The starting design is a 123-residue nanobody that sits against a histidine phosphatase family protein from Actinomycetota, with its CDR3 reaching into a basic pocket.

Target sequence: MTLYLVRHGSAGARDDSDPHDDDRPLDPIGHQQAERIRDWLVHESPVVVRSSPYRRCVQTVDPLAAALGLDVVVDERLAEGTPIEESWALVEELVTTTAVLCSHGDVIPELVSRAQRRGMVVPGKSGCSKGSVWALRHWDDRTFATGLYTPVRV

Starting nanobody: QVQLVESGGGLAKPGGSLRLSCVATGTISRIYDAGWYRQAPGKDRELVAEIEGNGDTDYADSVKGRFTISRDDAKNAVYLQMSDLKSEDTAVYYCNIEAKLYGSPSKDGDDYWGQGTRVTVSS

Computed backbone of the complex, before any changes:
């Protein structure tokens, strides 16, 4: 059982004059990252794909969900700015499945940091680049035993 | 707002060297990832080199061993040292920086792009 934490792909820069930043889509590089994520994670056979309601997050995992015959399920606990306790509760709900969670550059590092403070070993490198994937494995009632970070570059 | 000012492009001979610089202006609280992309005439923009906030680097196969990316967060700068230049390195080079600004309500970083600096390698 592996939990995959996916940060949305490249989406350009925020326009401060636009009150609907949650509608900002992936740019062409972000779409290429979404395709690379599909090509990789389809072979891991996830049974759950959940996403932040932000369009760029949904778009990042849409190709994967389509390839698996799954719907992307929107979950507000993955939205930008979500308190750690809410996003961690979602993680705990899914530890018995192979699942993909797409979220943001503030949520994912807090989840990884909590797992590490509770004993998760990161044998490789750490980061949170756009389009990157954390693979968290072997839940023990408090945390995961290992986390593996993979950037997705195109 | 953030502006990226690229410099260091120009004409080089095969086997020569150039150093590209990219300096970000603005009220930046943190730079996450940064990189250099290039676009040759008639081709798609491609990644050349990327450097993460932790210093980890990645390079396109075509430039491994010849190009070195580096960063100086105190100066909000990203550099590309280009050595052993080849004619196929001729392109417009674009700096990309993912950054968070002071006072931004967003917790997520945004991508910023430079205007491009031209590199021409010819005999």

Numbering is sequential along each chain and follows no antibody scheme. All structures and outcomes here are computed, and none has been confirmed by experiment.

Binder D108 lies among target R7, H8 and H104. Nearby, binder D110 pairs with target R14 and R24, and binder D111 with target K130. CDR2 presents acidic side chains to target K125 and R153, while the binder's framework residues Y37 and W113 rest against target I29. This design is the first lead, and each variant is built on the current lead and compared with it.

With D33->Q/D111->T, the binder's predicted hold on the target loosens. Binder D33 lies against target S129 in the lead, and D111 bonds to target S10 and K130. The variant cannot be placed reliably, so its contacts are unknown. Losing the K130 salt bridge is one plausible cause.

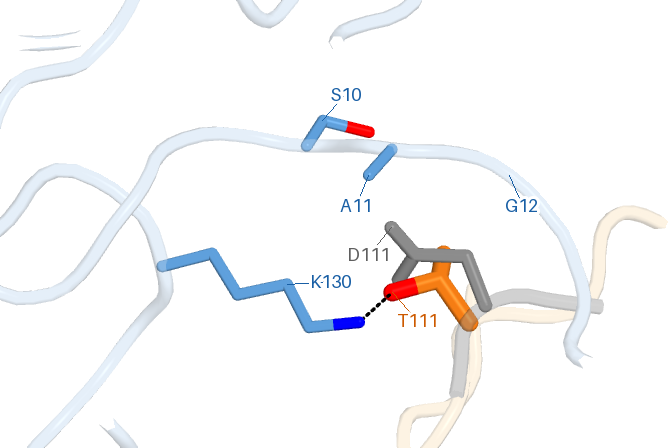
D111->T is shown with target S10, G12 and K130, with the old side chain in gray, the new one in orange and target residues in blue. Each close-up shows one of several predicted models, with close polar atoms joined by dashes; the description keeps to bonds found in a majority of the models.

D108->K/D111->L produces looser predicted binding than the current lead. No dependable pose emerges. Lysine would bring a positive charge up to target R7, and leucine cannot pair with target K130, so either mutation could be responsible.

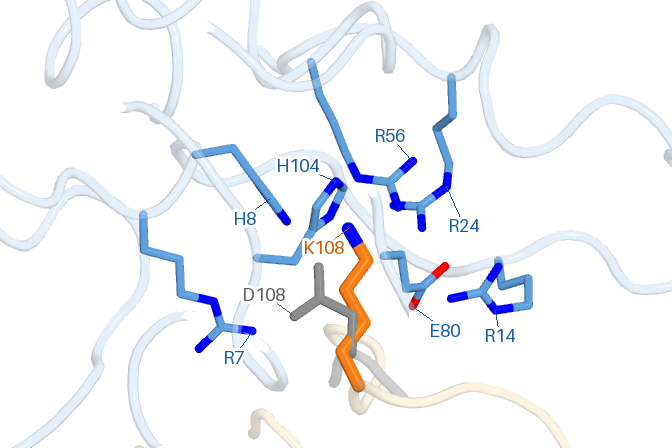
D108->K is overlaid on the lead's pose among target R7, H8, R56, E80 and H104.

Predicted binding after D108->F/D110->Y is worse than that of the current lead. The aspartates' salt bridges to target R7, R14 and R24 are unavailable to neutral aromatic rings, and the binder's placement becomes uncertain. Lost charge and added bulk may both contribute.

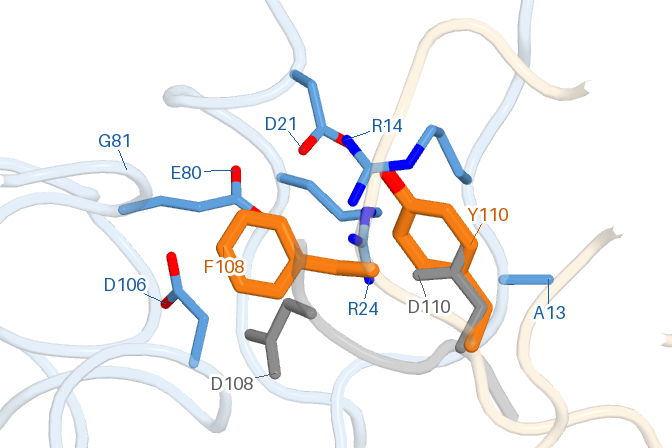
D108->F/D110->Y is overlaid on the lead's pose near target A13, R14, R24 and E80.

D111->N/Y112->I renders the nanobody a weaker binder in the prediction. Asparagine keeps the aspartate's shape but lacks the charge that attracts target K130, while isoleucine removes the ring resting on target A13. With no settled pose and two changes at once, the cause remains open.

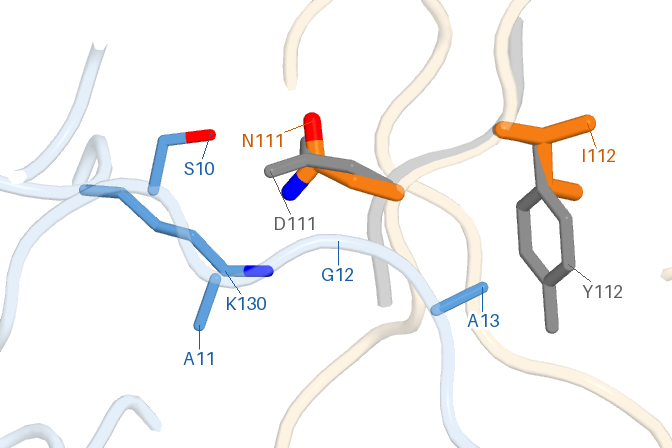
D111->N/Y112->I is superimposed on the lead's pose beside target S10, G12, A13 and K130.

For D108->Y, the computed result is a loss of binding relative to the current lead. The aspartate pairs with target R7 and hydrogen bonds to target H8, H104 and the G105 backbone, whereas the variant has no well-defined position. This single mutation suggests that a large neutral ring suits the pocket poorly. The starting design remains the lead.

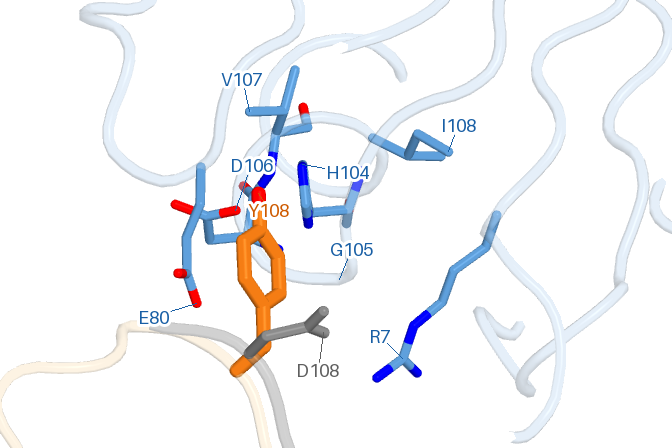
D108->Y is superimposed on the lead's pose among target R7, E80, H104 and G105.

With D56->N, the binder's predicted hold tightens. The salt bridge to target K125 goes, but asparagine still lies against that lysine and adds a hydrogen bond to the backbone of target S126. The amide can donate a hydrogen bond where a carboxylate cannot, which may be worth more here than the charge pair. This variant becomes the current lead.

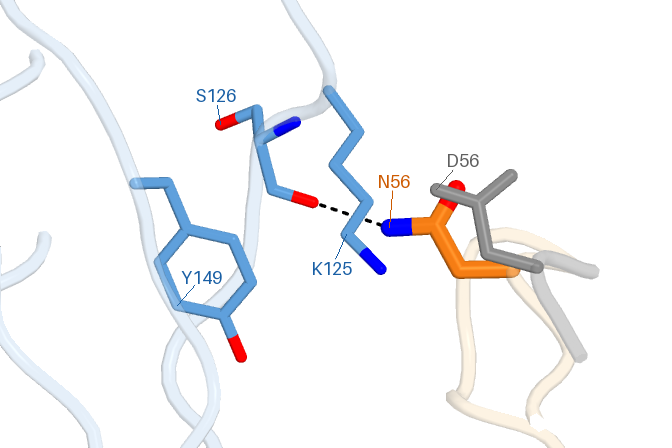
D56->N is shown beside target K125, S126 and Y149.

E52->L/S104->V produces much looser predicted binding than the current lead. In the lead, binder E52 hydrogen bonds to target S129 and Y149 and pairs with target R153, while binder S104 only grazes target R14. The variant has no trustworthy pose. Loss of the glutamate's polar network seems the likelier cause, though it is not tested alone.

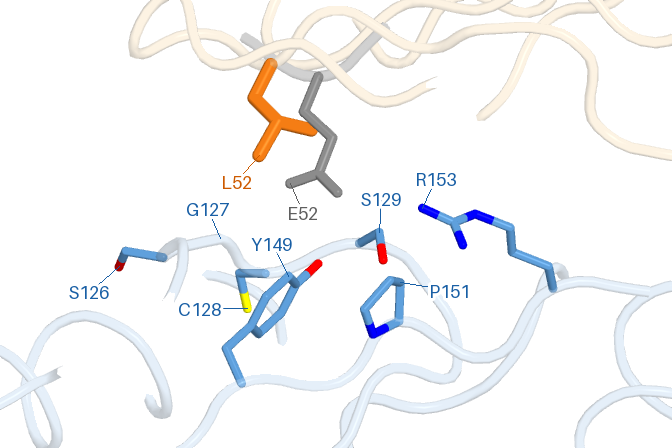
E52->L is shown with target S129, Y149 and R153.

Predicted binding after N56->D/K107->L is far worse than that of the current lead. The reversion removes the amide that bonds to target S126, and leucine replaces a lysine lying against the acidic target D106. The new contacts cannot be read reliably. Since the exchange at binder position 56 has a smaller effect on its own, K107->L probably adds to the loss.

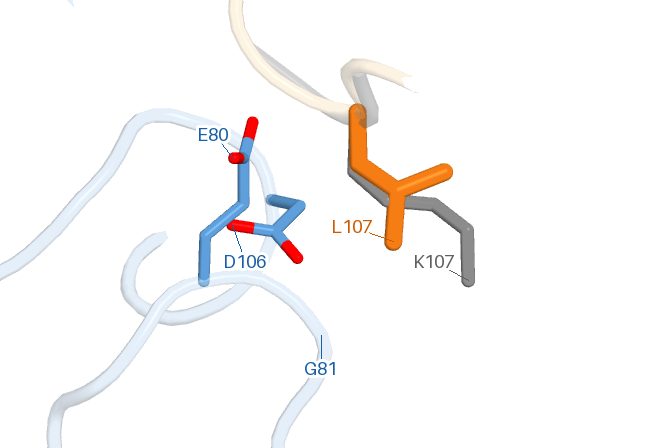
K107->L is shown next to target E80, G81 and D106.

S106->T is predicted to render the nanobody less potent at binding. Serine hydrogen bonds to target R14 and E80, whereas threonine merely brushes E80, perhaps because its extra methyl group misaligns the hydroxyl. Elsewhere, binder R45 meets target I29, but binder N56 loses its contact with target K125 and binder D110 its bond to the target R14 backbone.

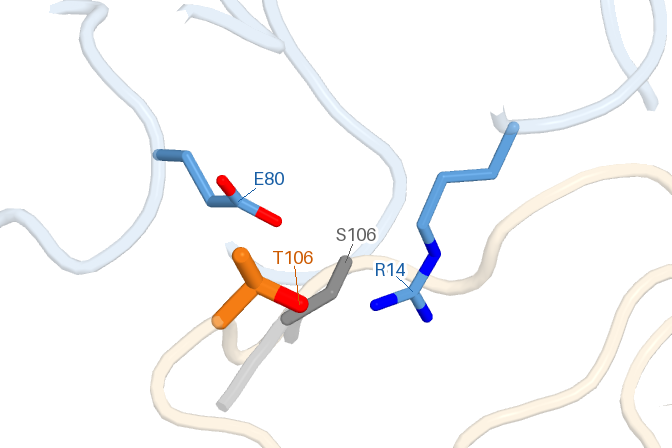
S106->T is shown with target R14 and E80.

For Y102->R/G109->T, the result is a loss in predicted binding. Neither side chain at binder position 102 touches the target steadily. The glycine's backbone hydrogen bond to target K130 gives way to a bond from threonine to target R7. The loop may prefer glycine's flexibility, although an effect of the added arginine cannot be excluded.

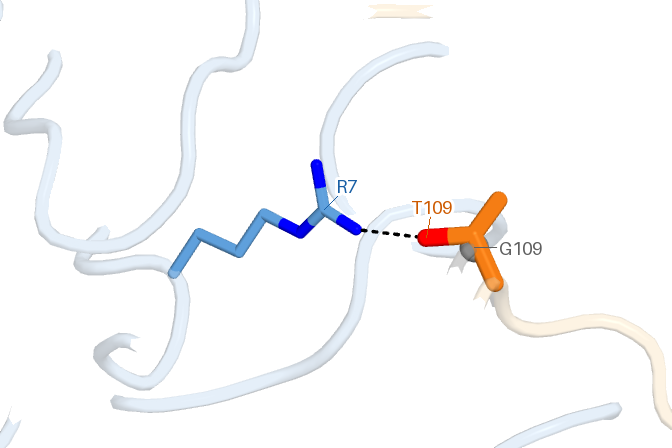
G109->T is shown beside target R7.

With D108->Q, the modelled hold on the target loosens sharply. Glutamine can still form hydrogen bonds but cannot replace the salt bridge to target R7, and the binder no longer settles into a clear position. Polarity alone appears insufficient for this pocket, which points to a need for negative charge.

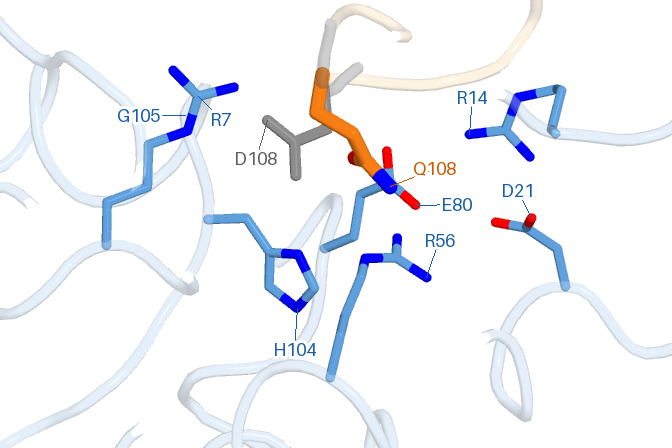
D108->Q is overlaid on the lead's pose among target R7, R56, E80 and H104.

D58->S/D110->E produces far looser computed binding than the current lead. Binder D58 lies against target R153 in the lead, and D110 fits against target A13 and R14 while pairing with R14 and R24. The variant's placement is uncertain. Glutamate may be too long for that fit, serine may serve R153 poorly, or both.

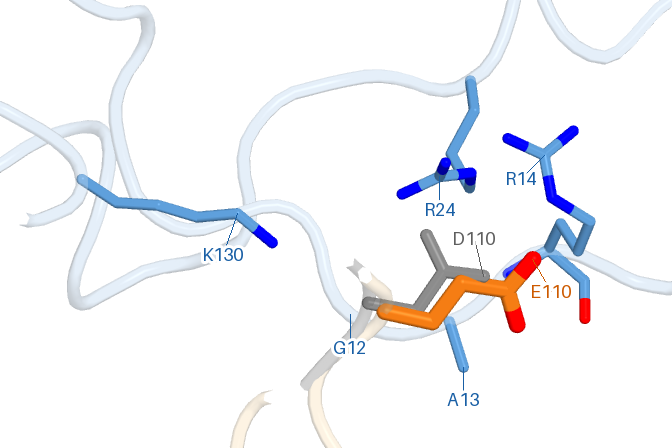
D110->E is superimposed on the lead's pose near target A13, R14 and R24.

Binding after D33->Q/D110->L is expected to be far worse than that of the current lead. Glutamine may disturb the hydrogen bond from binder D33 to target S129, and leucine offers no charge to target R14 and R24. There is no reliable structure to help distinguish these explanations. The lead still carries only D56->N.

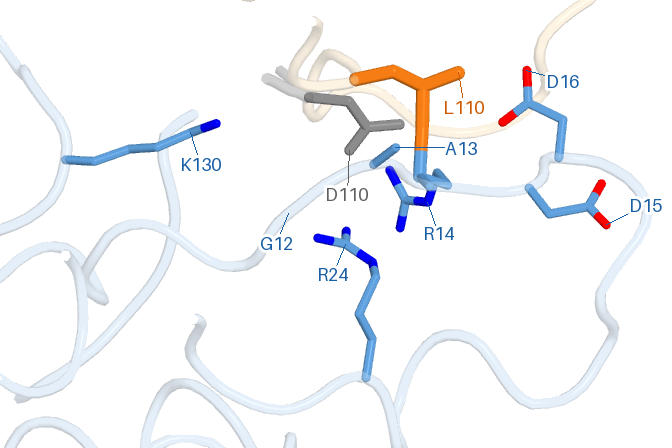
D110->L is shown with target A13, R14 and R24.

Y102->P/D108->E renders the nanobody a much stronger binder in the prediction. Glutamate keeps the bonds to target R7, H8, H104 and G105, fits closely against the last three, and adds a salt bridge to target R56. The same charge on a longer side chain plausibly fills the pocket better. Binder P102 makes no steady contact but could stiffen the loop, so the credit cannot be divided.

Around them, binder P105 comes to rest on target R14, while binder S106 loses its bond to target E80 and binder D110 its salt bridge to target R14. Both mutations pass into the current lead.

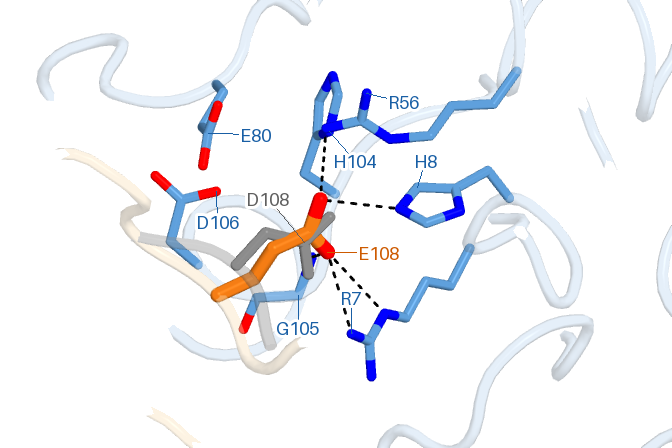
D108->E is shown among target R7, H8, R56, H104 and G105.

For A34->M/T57->I, the computed result is a gain in binding over the current lead. Neither new side chain contacts the target steadily, and the old threonine only skims target K125. Binder R45 gains contact with target I29, while binder D33, E50 and D111 lose close packing with target S129, R153 and K130, respectively. These contacts do not explain the gain. Both mutations are carried forward.

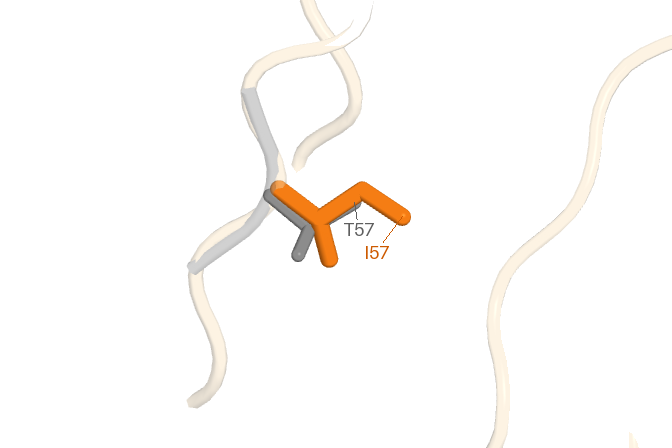
T57->I is shown with no target residue close enough to be drawn.

With D58->E/S106->T, the binder's predicted hold loosens greatly. Glutamate retains the salt bridge to target R153 and lies against it. Threonine loses serine's hydrogen bond to target R14 and only grazes target E80 and D106. Binder P105 also leaves R14, although binder D110 regains its pairing there and binder D111 adds a backbone bond to target A13. Given its loss when tested alone, S106->T probably contributes, but D58->E may too. Neither is kept.

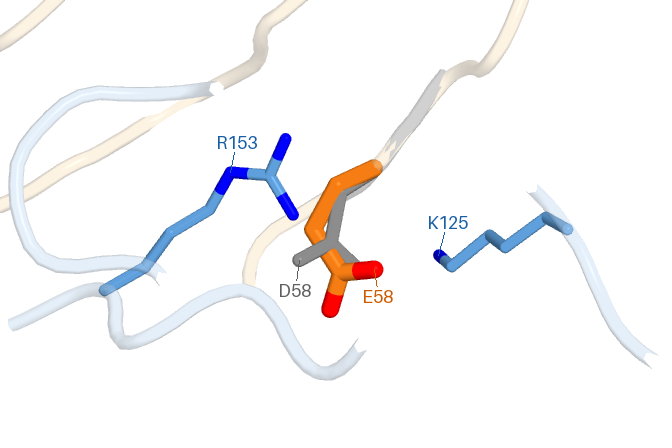
D58->E is shown near target K125 and R153.

The best design overall carries A34->M/D56->N/T57->I/Y102->P/D108->E. It is predicted to bind far better than the starting nanobody, and its interface is modelled with confidence.

Final nanobody: QVQLVESGGGLAKPGGSLRLSCVATGTISRIYDMGWYRQAPGKDRELVAEIEGNGNIDYADSVKGRFTISRDDAKNAVYLQMSDLKSEDTAVYYCNIEAKLPGSPSKEGDDYWGQGTRVTVSS

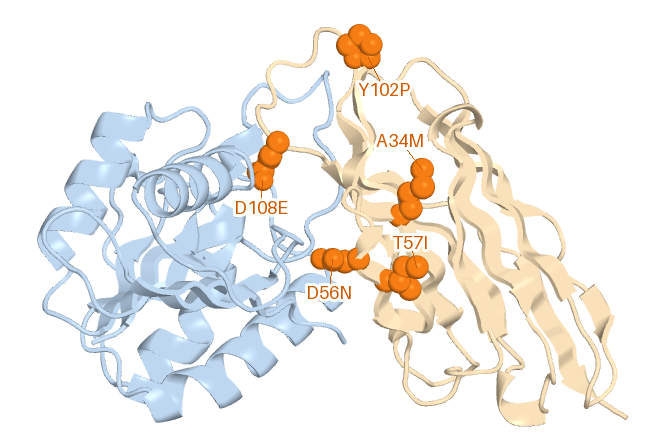
The whole final complex is shown with the target in pale blue, the binder in pale orange and the side chains that differ from the start as orange spheres.

Against this target, the predictions favor an acidic CDR3 centered on a carboxylate at binder position 108, facing target R7, H8, R56 and H104. Glutamate does best there, in the company of P102. Around it they favor serine at binder position 106 for target R14 and, on evidence from paired mutations only, binder K107 beside target D106, glycine at 109, and aspartates at 110 and 111 for target R24 and K130.

In CDR2, the favored pattern is an amide at position 56 for the target S126 backbone, with binder E50, E52 and D58 gathered around target R153. Binder Y37, R45 and W113 cover target I29 but remain untested, and binder M34 and I57 help as a pair for reasons that are unclear. The predictions argue against neutral or positive side chains at binder position 108 and threonine at 106, and more tentatively against removing the acids at 52, 110 and 111 or assuming that a longer acid will suit every site.